# Editing a minibinder against a CoA-binding protein

Our target was a CoA-binding domain-containing protein from Flavobacteriaceae.

Target sequence: MASKKTLVLGASLKSNRYSNLAINKLVSFNHDVVAIGLREGVVSGVKIETDVIDFEYIDTVTLYLNPTRQEQYYKYIVNLNPRRVIFNPGTENPEFYKILRQANIDMEVACTLVLLSTNQY

Starting minibinder: DNKKRKVEYDGDVAIITIYPASKEEAEKAKKKARKAKKELEKEGFKIAELVIVDPSKNKLLVYIDFDKILSKSEQEKAKKIVKKIVFGE

The predicted pose of the binder on its target:
Amino acid sequence: MASKKTLVLGASLKSNRYSNLAINKLVSFNHDVVAIGLREGVVSGVKIETDVIDFEYIDTVTLYLNPTRQEQYYKYIVNLNPRRVIFNPGTENPEFYKILRQANIDMEVACTLVLLSTNQY
Amino acid sequence: DNKKRKVEYDGDVAIITIYPASKEEAEKAKKKARKAKKELEKEGFKIAELVIVDPSKNKLLVYIDFDKILSKSEQEKAKKIVKKIVFGE
């Protein structure tokens, strides 16, 4: 399986949050993972950054933010120019779908954990 | 004209949306948000982080990241405190 460098946006230190589980699973599947969240810390060796960083070669952005929290990241994500953005349950955002379409960035409405478990990532 | 200040939740993160009419009102709102954090702590809420974001000139977002997922009653209690301090309600 080829590594898909993934930004987890909305990362959490809390082990019962889906973004935390997603980091663990992405790492266990040997993907390169970077993370941005509200609180600094480390999950499965991945540092959670609290500020935007101009990461290079992001294949996938997986969102764990509701639409309100996504607004500050529209321009940032477009500038990262990932192949795709994944909208996990509760993050669906038709406004952002239009922005991504205009930028020729693929979008998926899916659960990242399910995609990983079913070899569809 | 349909801009509505509000408090909403994204899991264990409270999101306060404010539409200040000026820089002066924005700075007052930021001070009120910090005061609301202190009041929540006095009421027994544990807050990991408070983050303030300006996505546009006339919009302010304040995130309060609680240490745990709040029950609905805890969410309503915290929301009342925030509305009282930040919105003057």

Every structure here, and every gain, loss or tie, was computed rather than measured.

## Round 1: D65->I

The starting design was our first reference, the design to beat. On its fourth strand, D65 formed a salt bridge with target K14 and rested against target L38. Once D65->I was made, the predicted interaction was undermined. The variant had no reliable placement on the target. Isoleucine could offer a greasy surface to L38 but no charge to K14, which probably explained the loss.

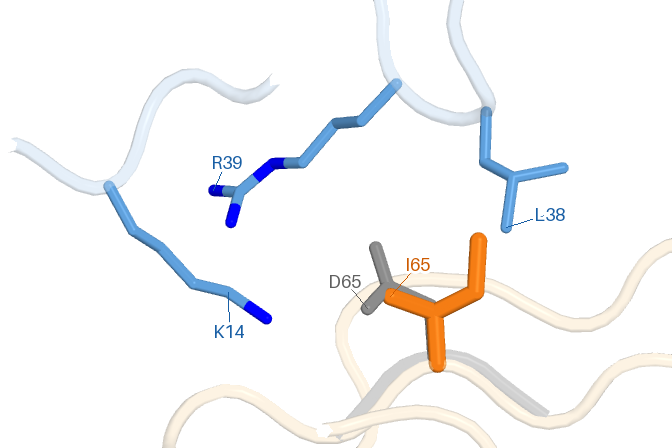
D65->I laid onto the reference pose, with the old side chain gray, the new one orange, and target K14, L38 and R39 blue. Dashes in these pictures mark polar contacts in a single prediction; the text goes by what most predictions agree on, which may be fewer bonds.

## Round 2: D10->E/D65->E

Next, two binder aspartates each grew by one carbon. D65 was the partner of target K14; D10, on the first strand, hydrogen-bonded to the backbone of target N66 and paired with target R69. With D10->E/D65->E present, the binder's hold was expected to loosen. No trustworthy complex emerged. Both charges were preserved, so side-chain reach seemed to matter at one site or both.

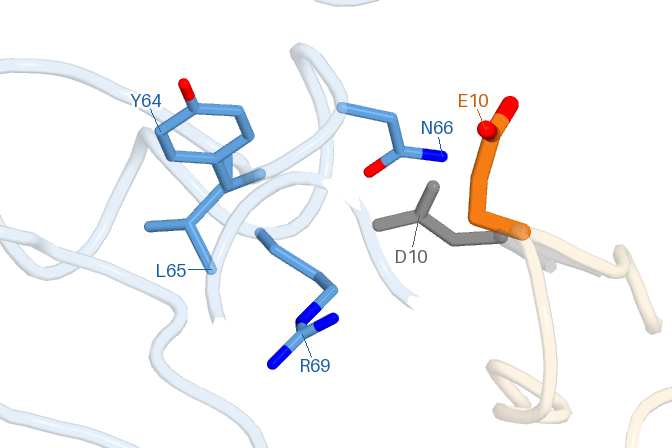
D10->E laid onto the reference pose, beside target Y64, L65, N66 and R69.

## Round 3: D67->P

In the loop after the fourth strand, binder D67 made a salt bridge with target R39. The D67->P variant was predicted to bind about as strongly as the reference, which stayed in place. Proline only grazed target K14. Perhaps the salt bridge was worth little, or proline's rigid ring made up for it by steadying the loop.

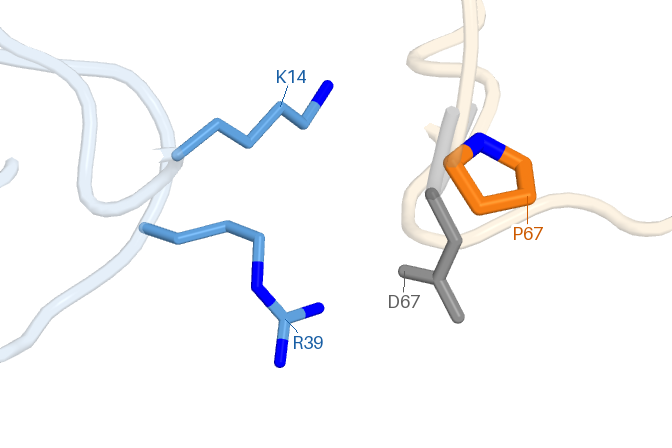
D67->P with target K14 and R39.

## Round 4: D12->Q

Binder D12, in the loop between the first two strands, lay against target K14 and paired with its charge. Here we examined D12->Q. Modelled binding was diminished by it, and the binder's position became uncertain. Glutamine can form hydrogen bonds but is neutral, so the likely cost was the lost attraction to that lysine.

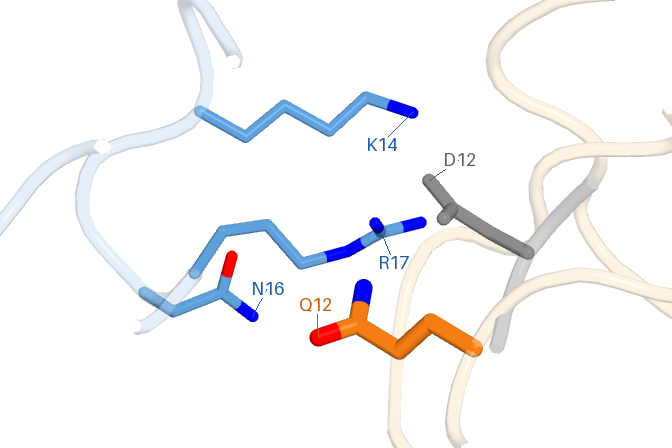
D12->Q near target K14, N16 and R17.

## Round 5: Y9->L

On the binder's first strand, Y9 only brushed target N66. Once Y9->L was made, the computed interaction weakened. There was no dependable pose to inspect, and so faint an original contact did not explain the loss. The aromatic ring may have supported the binder's own fold.

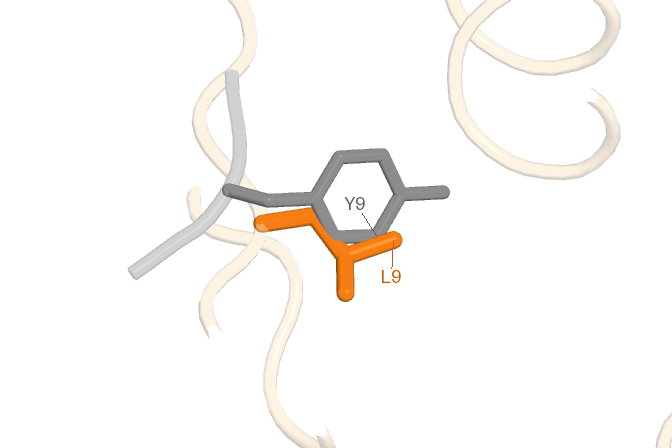
Y9->L, with no target residue close enough to be drawn.

## Round 6: Y9->Q

The same binder tyrosine, at the fringe of target N66, now became a polar amide. With Y9->Q present, the hold was predicted to slacken, and again the complex was uncertain. Neither a greasy nor a polar substitute had matched tyrosine, which suggested that the size or flatness of the ring counted.

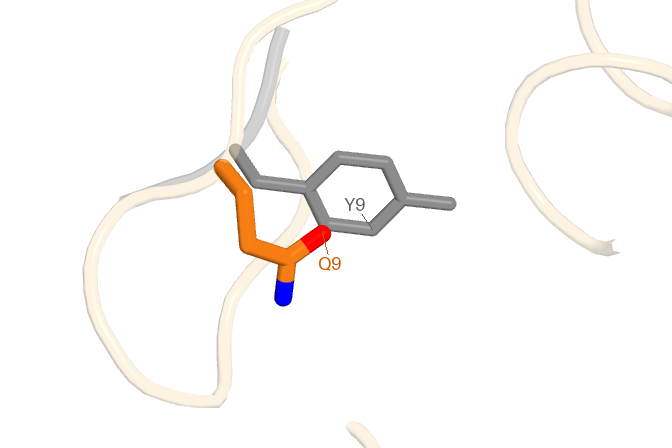
Y9->Q, with no target residue within drawing range.

## Round 7: E8->K

One position earlier on that strand, binder E8 hydrogen-bonded to target T68. The E8->K variant probably bound less strongly, going by the prediction, and could not be placed with confidence. Glutamate can accept a hydrogen bond from threonine, whereas charged lysine cannot. A positive charge may also have been unwelcome near target R69.

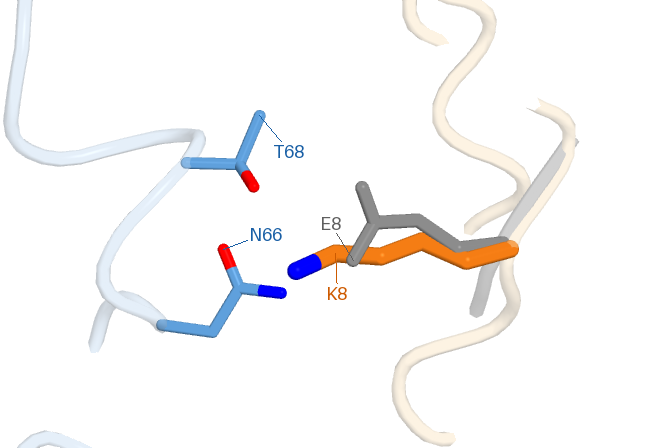
E8->K laid onto the reference pose, beside target N66 and T68.

## Round 8: P55->L

On the binder's third strand, P55 had no consistent contact with the target. Here we examined P55->L. Predicted binding was greatly enhanced, and this variant replaced the starting design as the reference.

Leucine settled against E71 and Q72 in a target helix. Those residues are polar at their tips, but their carbon stems offer a surface that a leucine can cover. That added contact was the likely benefit, and removing proline may also have eased the strand's backbone.

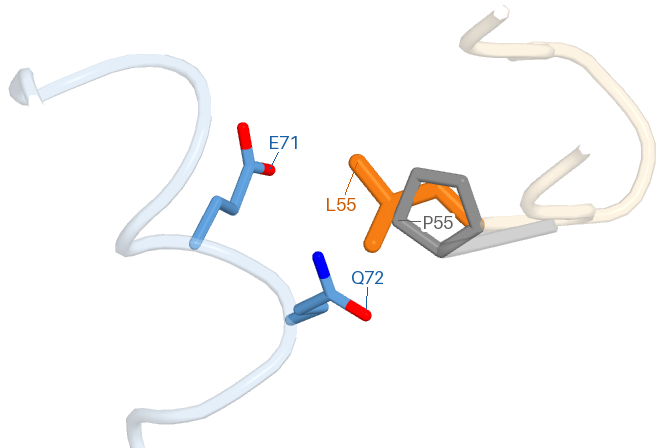
P55->L with target E71 and Q72.

## Round 9: V51->L/D67->G

Binder V51, on the third strand, leaned on target L38, while binder D67 paired with target R39. Once V51->L/D67->G was made, the modelled interaction was severely undermined. No convincing arrangement was found. Leucine might have crowded L38, or glycine might have slackened the loop; this pair by itself could not tell us which.

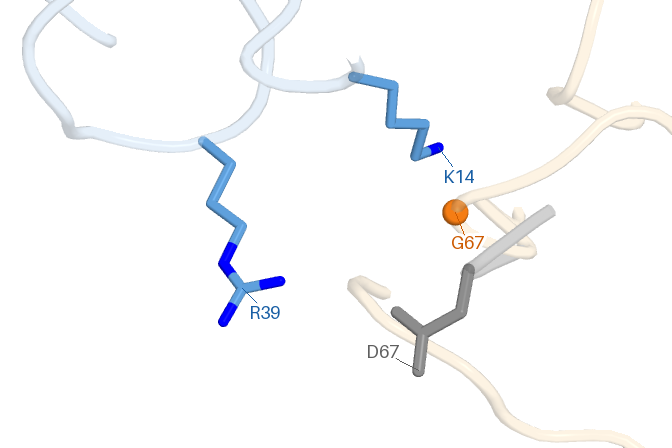
D67->G from the double variant, laid onto the reference pose near target K14 and R39.

## Round 10: D67->G

Now binder D67, the partner of target R39, changed alone. With D67->G present, the hold was expected to loosen sharply, and the pose was again unresolved. So glycine was enough for a large loss, and the effect of V51->L remained unknown. Remember that proline had removed the same charge from the starting design without apparent cost. That pointed to glycine's flexibility as the likelier problem.

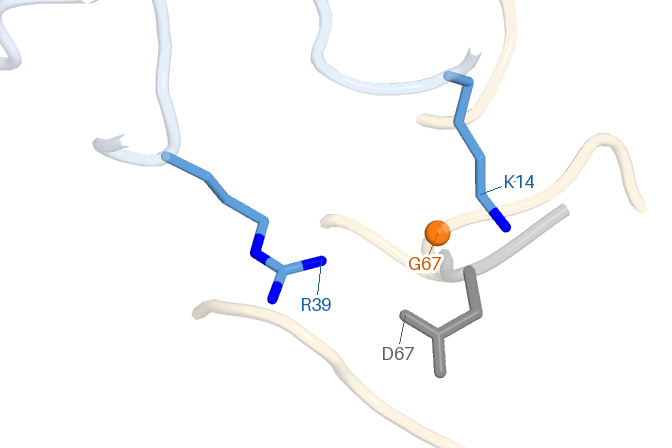
D67->G alone, with target K14 and R39.

## Round 11: I15->V

On the binder's second strand, I15 sat against the target's helical T68 and R69. The I15->V variant was predicted to bind more strongly, and it became the reference, with L55 carried along. Valine touched the same two residues, so the contacts did not explain the gain. Being one carbon smaller, it may have fitted more comfortably while keeping the branched shape that suits a strand.

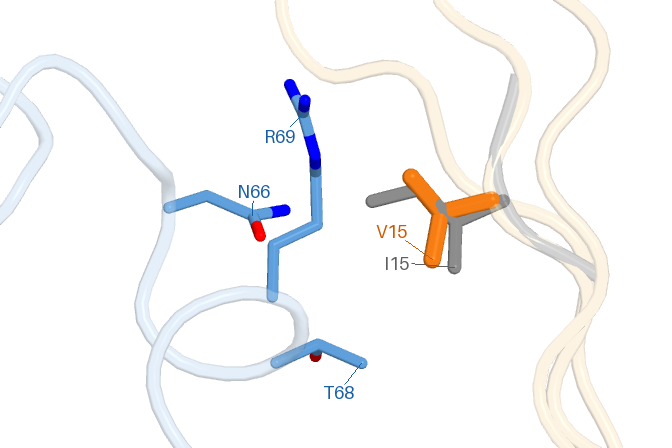
I15->V beside target N66, T68 and R69.

## Round 12: K59->N

Binder K59, on the fourth strand, formed a salt bridge with target E71. Here we examined K59->N. Computed binding was greatly diminished by it. Asparagine scarcely reached E71, and a new contact between binder V13 and target R69 did not compensate. The shorter, neutral side chain presumably lacked both the reach and the charge to engage that glutamate.

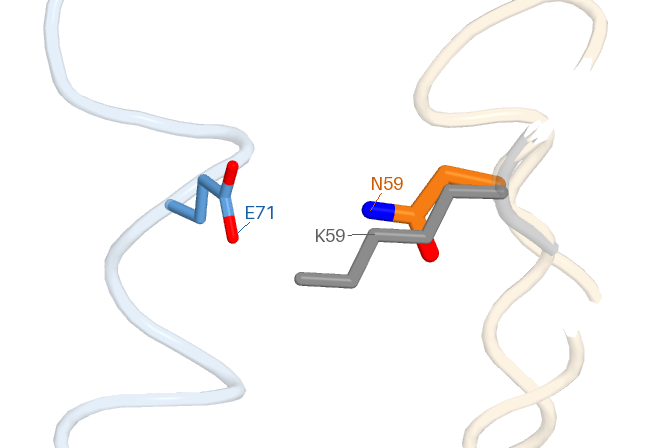
K59->N with target E71.

## Round 13: V15->S

We returned to binder V15, which rested on target T68 and R69. Once V15->S was made, the predicted interaction was much weaker, with no credible bound structure. Taken together, isoleucine, valine and serine suggested that shrinking helped only so far. Serine, small and polar, probably gave up the nonpolar surface needed against this helix.

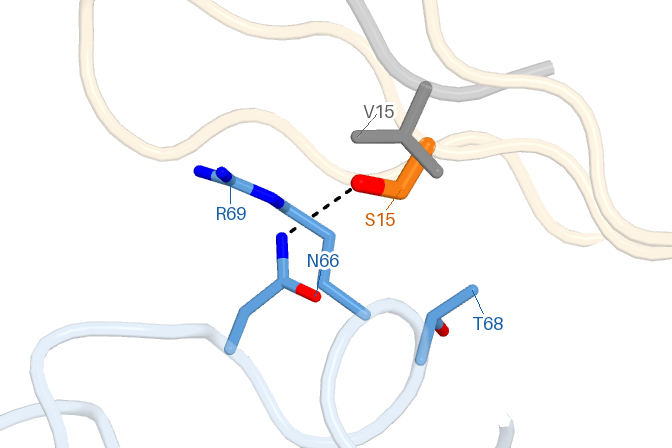
V15->S beside target N66, T68 and R69.

## Round 14: G11->Y/D67->E

Two binder loops changed together, at G11, which skimmed target R17, and at D67, which paired with target R39. With G11->Y/D67->E present, the grip was expected to stay about the same, and the reference was retained.

Tyrosine lay against R17, but glutamate made only glancing contact with target K14 and R39, and binder L61 lost touch with target T68. Gains and losses may have cancelled, or neither edit may have mattered much.

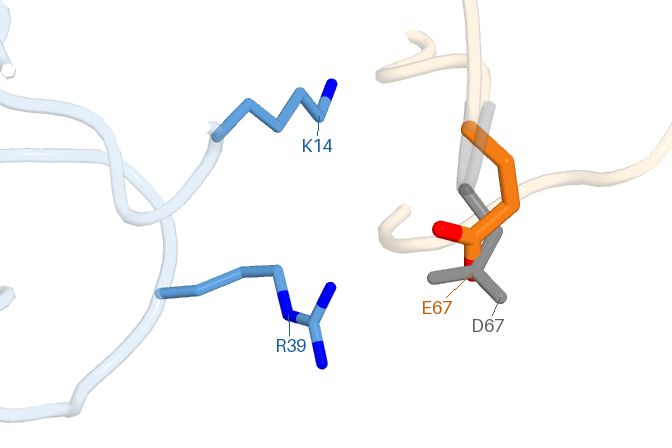
D67->E with target K14 and R39.

## Round 15: K59->R/F66->L

On the binder's fourth strand, K59 paired with target E71, and the backbone of F66 hydrogen-bonded to target K14. The K59->R/F66->L variant was predicted to bind far less strongly, and its placement was unreliable. Arginine kept the charge, and leucine could in principle keep the backbone bond, so shape was the likelier issue. Either arginine's broader tip or the missing phenyl ring could have been responsible.

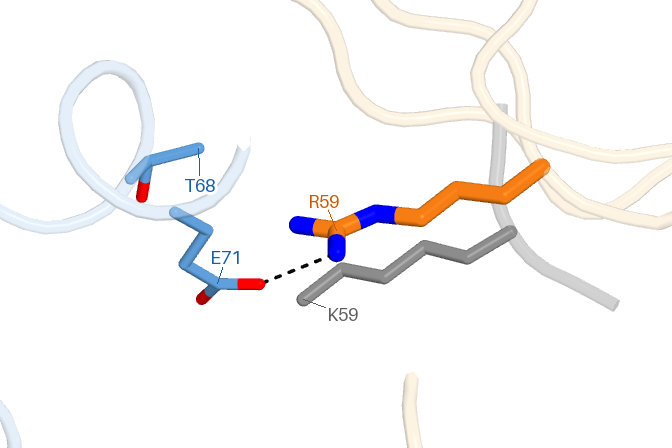
K59->R near target T68 and E71.

## Round 16: E49->D/D67->G

Binder E49, on the third strand, lightly touched target L38 and R39, and binder D67 had its salt bridge to that same arginine. Here we examined E49->D/D67->G. Modelled binding fell steeply.

Aspartate kept the faint contacts, and glycine made a backbone hydrogen bond to target K14. However, binder D12 lost its hold on K14, and binder A48 came away from R39. Glycine had already been costly alone, so it probably contributed here, perhaps by letting this edge of the interface shift.

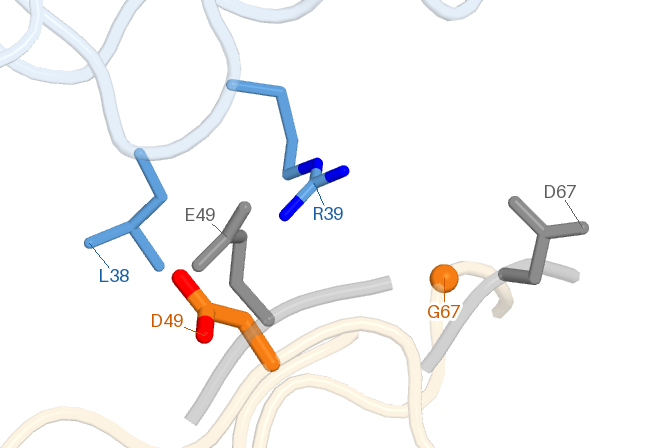
E49->D/D67->G with target L38 and R39.

## Round 17: Y9->W/A48->G

Binder Y9 hardly met target N66, while binder A48, on the third strand, pressed against target R39. Once Y9->W/A48->G was made, the predicted interaction was strengthened. Both edits joined V15 and L55 in the new reference.

Tryptophan still only brushed N66, and glycine had little contact with R39. Elsewhere, binder D65 gained a salt bridge and a backbone hydrogen bond to R39, and binder V13 met target R69. Removing alanine's methyl group may have let R39 approach D65, and tryptophan fitted the apparent preference for a ring at position 9. Neither edit was tried alone, so neither could claim the credit.

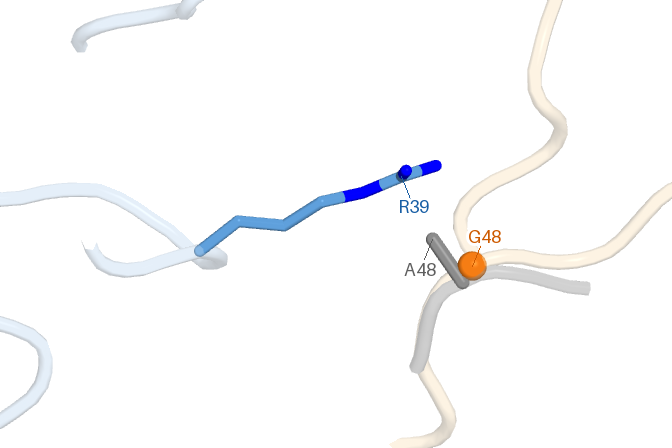
A48->G with target R39.

## Round 18: D10->H

Binder D10 nestled against target N66 and R69, hydrogen-bonding to the backbone of the first and forming a salt bridge with the second. With D10->H present, the hold was expected to loosen greatly. No well-defined complex remained. Histidine is bulkier and has no negative charge, so it probably could not do both jobs. The earlier pair containing D10->E was also consistent with a need for a short acid here.

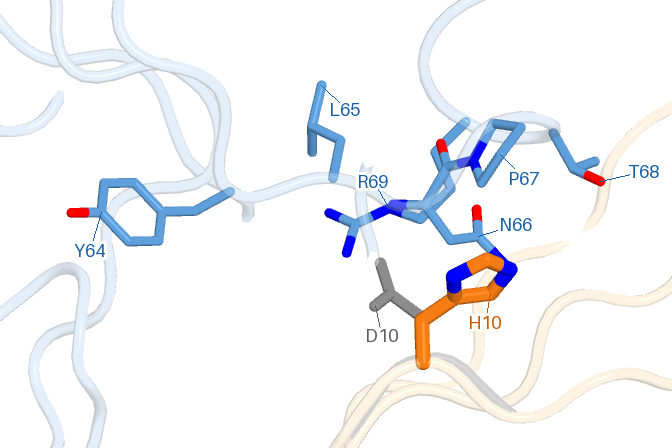
D10->H laid onto the reference pose, beside the target stretch from Y64 to R69.

## Round 19: V53->Y

On the binder's third strand, V53 rested against target Q72. The V53->Y variant was computed to bind less strongly, and the reference stood. Tyrosine still touched Q72, but binder V13 lost target R69, and binder L61 lost target T68. The larger ring may have propped the sheet away from the target helix.

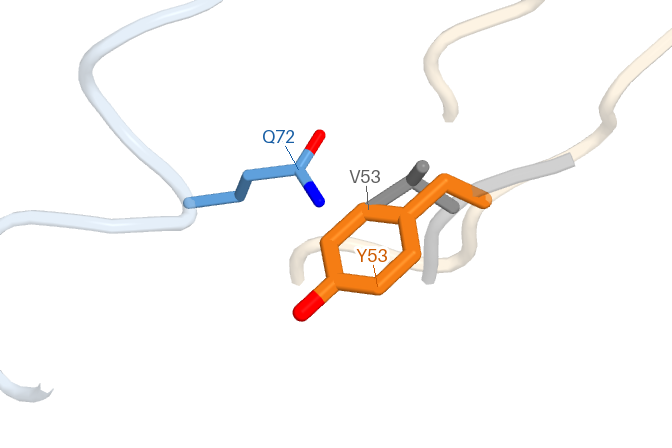
V53->Y with target Q72.

## Y9->W/I15->V/A48->G/P55->L

The best design overall carried these four edits. It was predicted to bind far better than the start, and its interface was modelled with confidence.

Its sequence: DNKKRKVEWDGDVAVITIYPASKEEAEKAKKKARKAKKELEKEGFKIGELVIVDLSKNKLLVYIDFDKILSKSEQEKAKKIVKKIVFGE

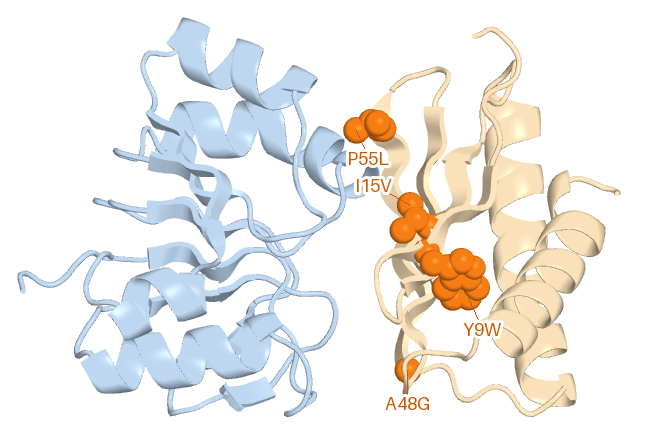
The whole final complex, with the target pale blue, the binder pale orange, and the side chains from Y9->W/I15->V/A48->G/P55->L as orange spheres.

So what did this target want from a binder? First, the predictions favored short acids facing its positive residues: binder D10 at target R69, D12 at target K14, and D65 at target K14 and R39. They also favored keeping binder E8 to hydrogen-bond with target T68, and binder K59 to pair with target E71.

Second, they favored moderately sized nonpolar side chains against the target helix. Binder L55 brought the largest predicted gain, valine did better than isoleucine or serine at binder position 15, and valine did better than tyrosine at 53. Binder V13, V51 and Y63 covered target L38, though no round isolated their worth. An aromatic ring was preferred at binder position 9, with tryptophan there and glycine at 48 supported only as a pair.

What the predictions advised against was removing or reversing those key charges, lengthening binder D10 and D65 together, and combining R59 with L66. Binder position 67 tolerated proline, and glutamate alongside G11->Y, but every variant with glycine there was predicted to bind far more weakly.